# A nanobody against acyl-ACP--UDP-N-acetylglucosamine O-acyltransferase

Target acyltransferase: MPTIHPSAIVSPEAELAEDVSVGPFSVIEGPVKIAAGVKIGGHAWISGRTSIGEGCNIGWGAIIGADPQDLSFDPSCTSGVVIGPRNTLREYVTVHRGSKSGHDTVMGEGNFLMTGAHLAHDVKLGDGNILANNVLLAGHVTVGNKAFLGGAVGVHQFVRIGDLAMVQGLTAVSQDMPPYCMAYGINTVAGLNSVGLKRAGFSIEERTAIKRAYQLLFKSGKRREDALEEAAQTEWPTVAMKLIEAIKSPSKKGVMSP

Starting nanobody: QVQLVETGGGLVQAGGSLRLSCVASGGVDIIITTGWFRQAPGKERDFVAGIDNILGSTYYQDSVKGRFTISRDNAKNTVYLQMNSLKPEDTAVYYCKADAIDGGRVFGLYEVWGRGTLVTVSS

The starting design lay across target strands and loops. CDR1 packed on V82 and V106, CDR2 around K33 and S51, and the framework on the S101–H103 loop. CDR3 reached from K124 past R160–G162 to the helix bearing K242.

Every structure and binding effect here was computed, not measured. Numbering is sequential along each chain, without antibody conventions. Changes are always in the nanobody, and the reference is the best design so far, initially the start.

## 1. D99->Y + G104->R + R105->N

In CDR3, D99 formed a salt bridge with target K124, while G104 grazed target K242 and R105 grazed D163 and K242. Once these changes were made, the binder was predicted to grip far more loosely. No reliable pose emerged. Losing the salt bridge may have hurt, but the three effects were inseparable.

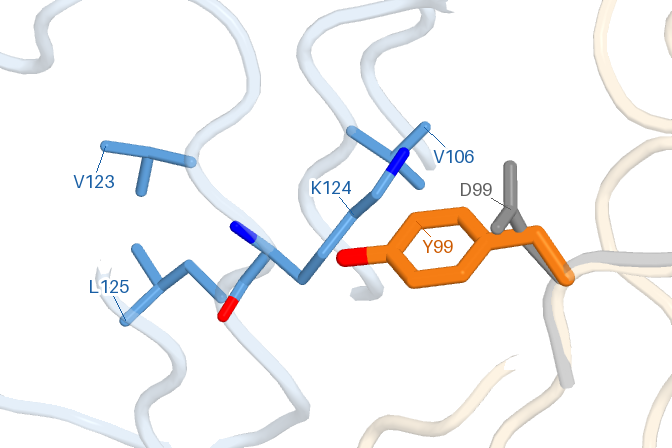
D99->Y laid onto the earlier pose near target V106 and K124, with the old side chain gray, the new orange and target residues blue. Here and below, any dashes link polar atoms that lie close in one sampled model; a bond that most other predictions lack is treated as absent in the text.

## 2. G56->P

CDR2's G56 only brushed target K33. Relative to the reference, proline made the predicted interaction much weaker. The binder could not be placed confidently. So slight a contact explains little; perhaps the loop needed a backbone shape that proline forbids.

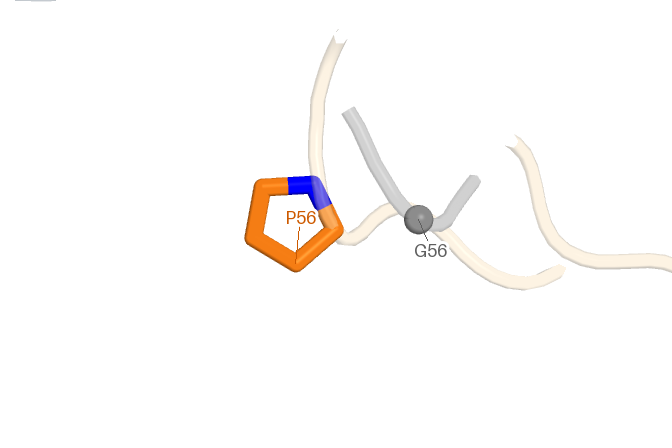
G56->P, with no target residue close enough to draw.

## 3. L55->V + L109->F

CDR2's L55 packed on target K33, A35 and S51, and CDR3's L109 on K124 and L125. The pair seemed to leave predicted affinity much higher, and became the reference.

V55 gave up A35 but added a backbone hydrogen bond to K33, while binder S57 stopped packing on K33. F109 kept both partners and added target V106. A shorter side chain may have seated CDR2 better while the ring covered more nonpolar surface, though neither change was tested alone.

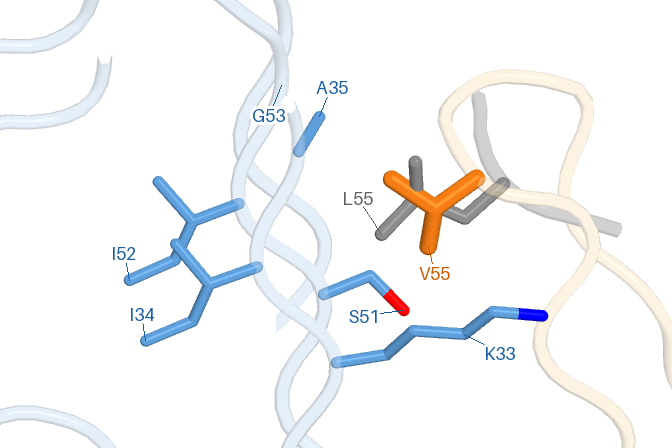
L55->V beside target K33, A35 and S51.

## 4. I54->T + S57->T

In CDR2, I54 packed on target V82 and G84, and S57 lightly touched K33 and S51. The computed verdict was a probable large impairment.

T57 hydrogen-bonded to S51 and binder I32 picked up V82, but T54 merely skimmed its surroundings and F109 lost target L125. The new bond apparently could not repay the lost hydrophobic packing.

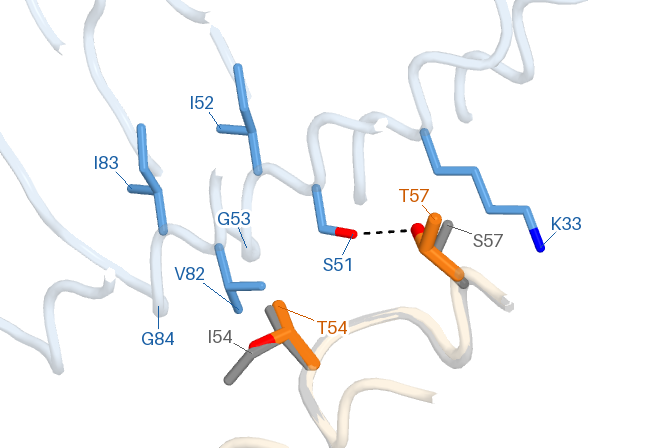
I54->T + S57->T near target K33, S51, V82 and G84.

## 5. K97->T + G104->Y + R105->Y

CDR3's K97 hydrogen-bonded to the backbone of target G102; G104 and R105 sat at the fringe near target K242. With these changes in place, the model appeared to underperform the reference badly and lacked a dependable pose. Threonine was probably too short to replace lysine's bond, and two tyrosines may have disturbed the loop.

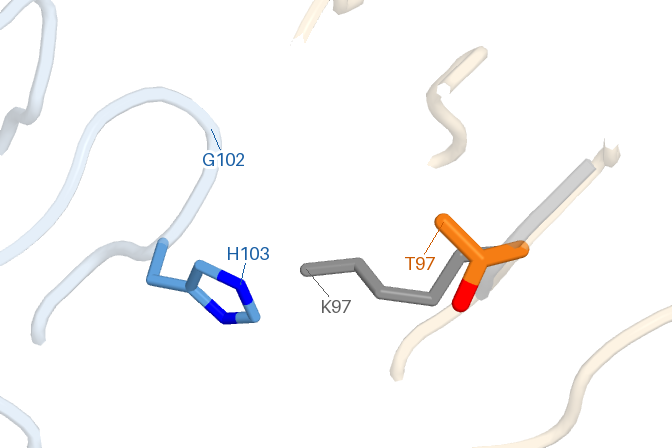
K97->T laid onto the earlier pose, beside target G102 and H103.

## 6. R105->N

Here R105, with its glancing contacts to target D163 and K242, was changed alone. Once it became asparagine, the expected grip was far looser, with no convincing pose.

This change could therefore have sufficed to sink variant 1. Arginine's charge may complement D163, or it may support the loop, but its sparse contacts did not settle the matter.

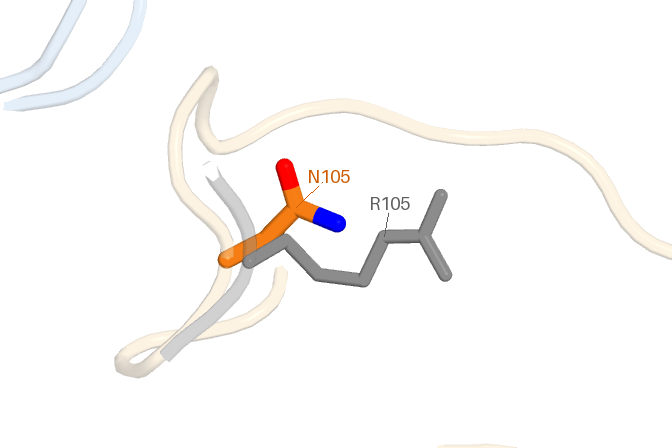
R105->N, with no target residue within drawing range.

## 7. V55->N

V55 packed on target K33 and S51, and its backbone bonded to K33. Relative to the reference, asparagine weakened the modelled interaction sharply and left the pose uncertain. Leucine and valine had both packed here, suggesting that the spot prefers a nonpolar side chain to an amide.

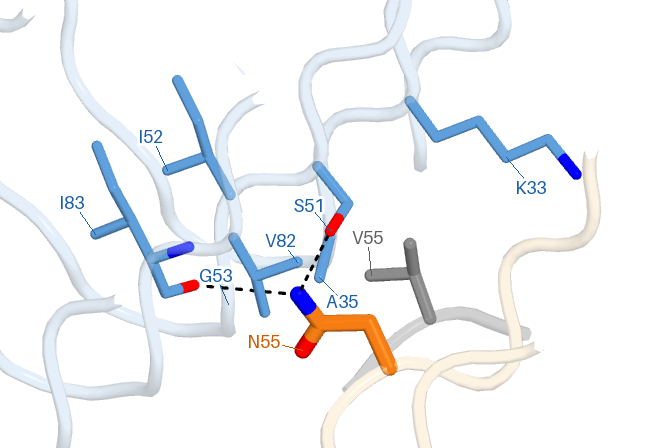
V55->N near target K33, A35 and S51.

## 8. T33->E + G108->P + F109->M

CDR1's T33 packed on target V82. In CDR3, G108 grazed target G144 and D163, and F109 packed on V106, K124 and L125. Together the changes seemed to leave computed affinity much lower.

No trustworthy pose remained. A charge against V82 or a proline constraining CDR3 could be responsible, but neither was isolated.

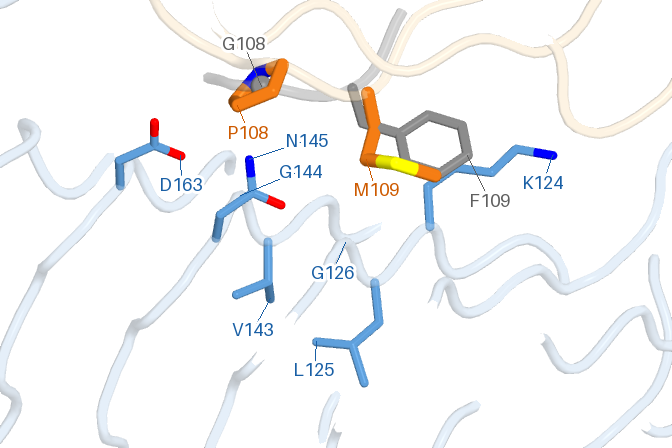
F109->M + G108->P near target K124, L125, G144 and D163.

## 9. Y59->G + I101->V + G104->L

CDR2's Y59 packed on target R49. In CDR3, I101 packed on target G126 and D127, and G104 brushed K242. The prediction was a probable severe impairment.

All three replacements made only marginal contact: G59 with R49, V101 with D127 and N145, and L104 with T238 and K242. Binder S57 regained K33, but trimming two packing side chains likely cost more.

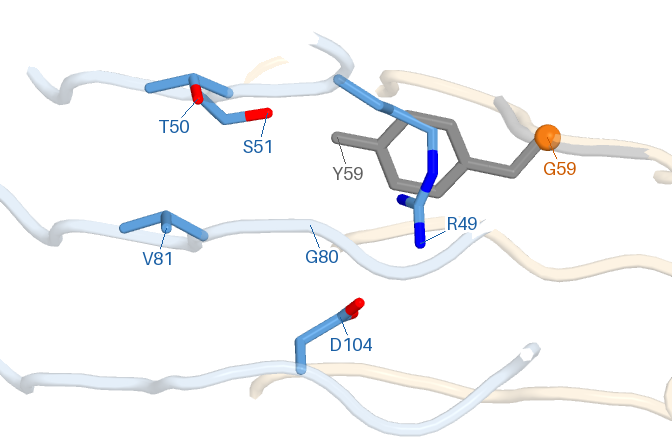
Y59->G near target R49 and D104.

## 10. I32->P + V55->L

CDR1's I32 packed on target V106, and V55 held K33 and S51. With both changes in place, the binder was predicted to fall far short of the reference.

P32 and L55 kept that packing, and S57 gained a hydrogen bond to S51, but the backbone bond to K33 disappeared. That loss, or proline distorting CDR1, might account for the result.

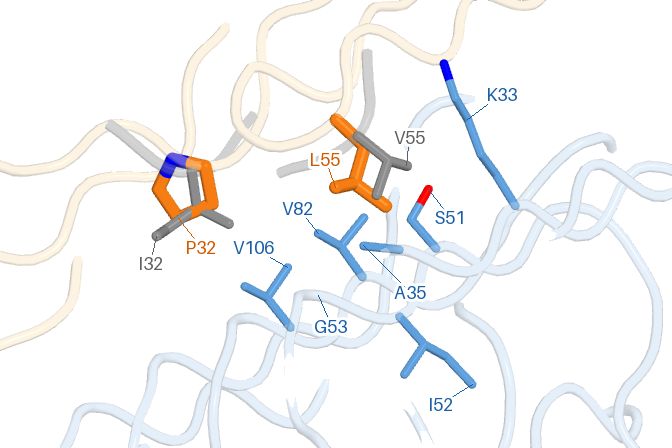
V55->L + I32->P near target K33, S51 and V106.

## 11. G103->N + F107->Y + G108->S

In CDR3, G103 made a backbone hydrogen bond to target K242, F107 packed on R160–G162 and A246, and G108 skimmed G144 and D163. Once all three were changed, the predicted grip was tighter, and this variant became the reference.

N103 kept the K242 bond and added one to target N145, S108 bonded to D163, and Y107 retained R160–G162 but not A246. Binder E111 also bonded to target H103. Small polar groups probably exploited partners that glycine could not reach, although the credit belongs to the set.

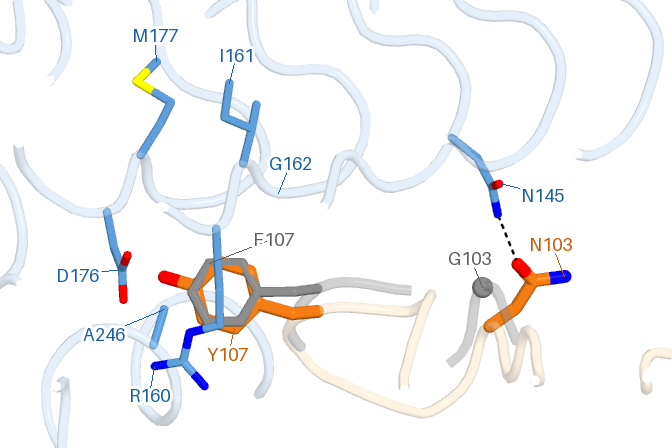
F107->Y + G103->N near target N145, R160, I161 and G162.

## 12. Y110->G

CDR3's Y110 had no steady target contact. Relative to the reference, glycine made the computed interaction stronger, and it was carried forward. G110 had no lasting contact either, so the interface offered no explanation; the loop may have settled more easily.

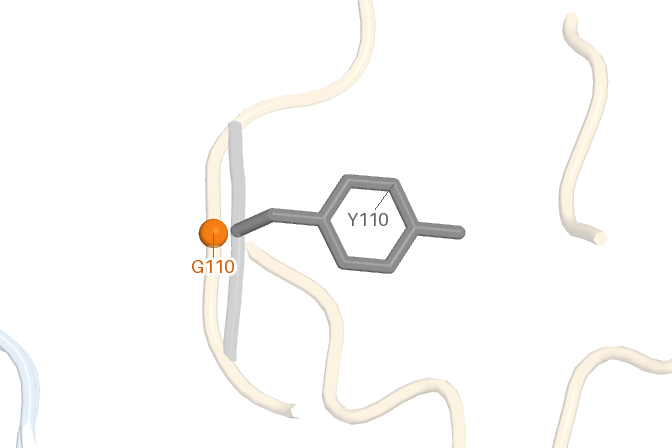
Y110->G, with no target residue near enough to show.

## 13. Y107->K

Y107 lay against target R160–G162. Lysine seemed to leave predicted affinity lower.

K107 traded that packing for backbone hydrogen bonds to N145 and K242, while binder N103 lost both its bonds and I101 left G126. Binder Y59 gained a bond to R49, and K97 packed on H103 but approached the like-charged K124. An aromatic ring, phenylalanine or tyrosine, probably kept CDR3 in register.

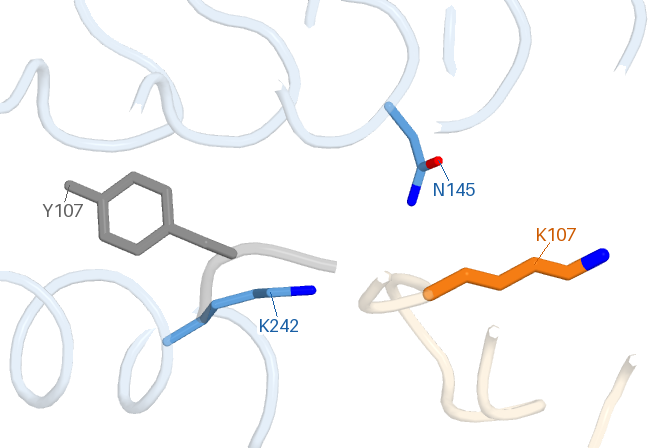
Y107->K beside target N145 and K242, with the old binder laid onto the new pose.

## 14. I32->F + F109->M

I32 packed on target V106, and F109 on target V106 and K124–G126. The modelled result was a probable wash, so the reference stayed.

F32 added target G108, and M109 kept all the ring's partners. Binder Y59, I101 and S108 gained contacts with R49, D127 and N145 respectively, without evident benefit. Both positions seemed to accept another large hydrophobe, at least together.

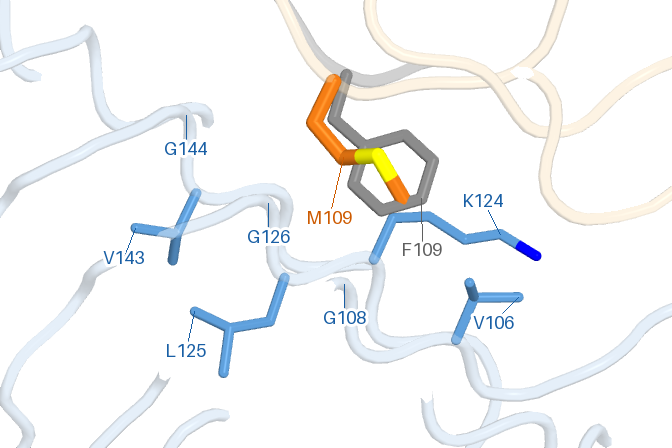
F109->M against target V106, K124, L125 and G126.

## What the target wants

The best design was variant 12, with a confidently modelled interface and far better predicted binding than the start. It carried L55->V + G103->N + F107->Y + G108->S + L109->F + Y110->G.

Final nanobody: QVQLVETGGGLVQAGGSLRLSCVASGGVDIIITTGWFRQAPGKERDFVAGIDNIVGSTYYQDSVKGRFTISRDNAKNTVYLQMNSLKPEDTAVYYCKADAIDNGRVYSFGEVWGRGTLVTVSS

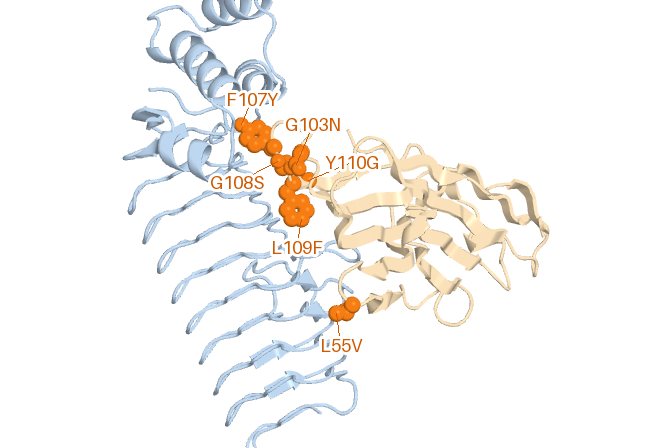
The final complex, with the target pale blue, the binder pale orange and side chains differing from the start as orange spheres.

The predictions favored nonpolar packing: binder I32 and a large hydrophobe at 109 on target V106, I54 on V82, and valine at 55 against K33 and S51. They also favored aromatics at 59 on target R49 and at 107 on R160–G162. Framework F37 and F47, never varied, covered the target's S101–H103 loop.

Around that packing, the preferred design paired binder D52 with target S51, K97 with G102, D99 with K124, N103 with N145 and K242, and S108 with D163. Despite little contact, the predictions favored keeping G56 and R105 and placing glycine at 110. They disfavored proline at 56, asparagine at 55 or 105, lysine at 107 and, on evidence from combined changes only, shrinking the side chains at 54, 59 and 101.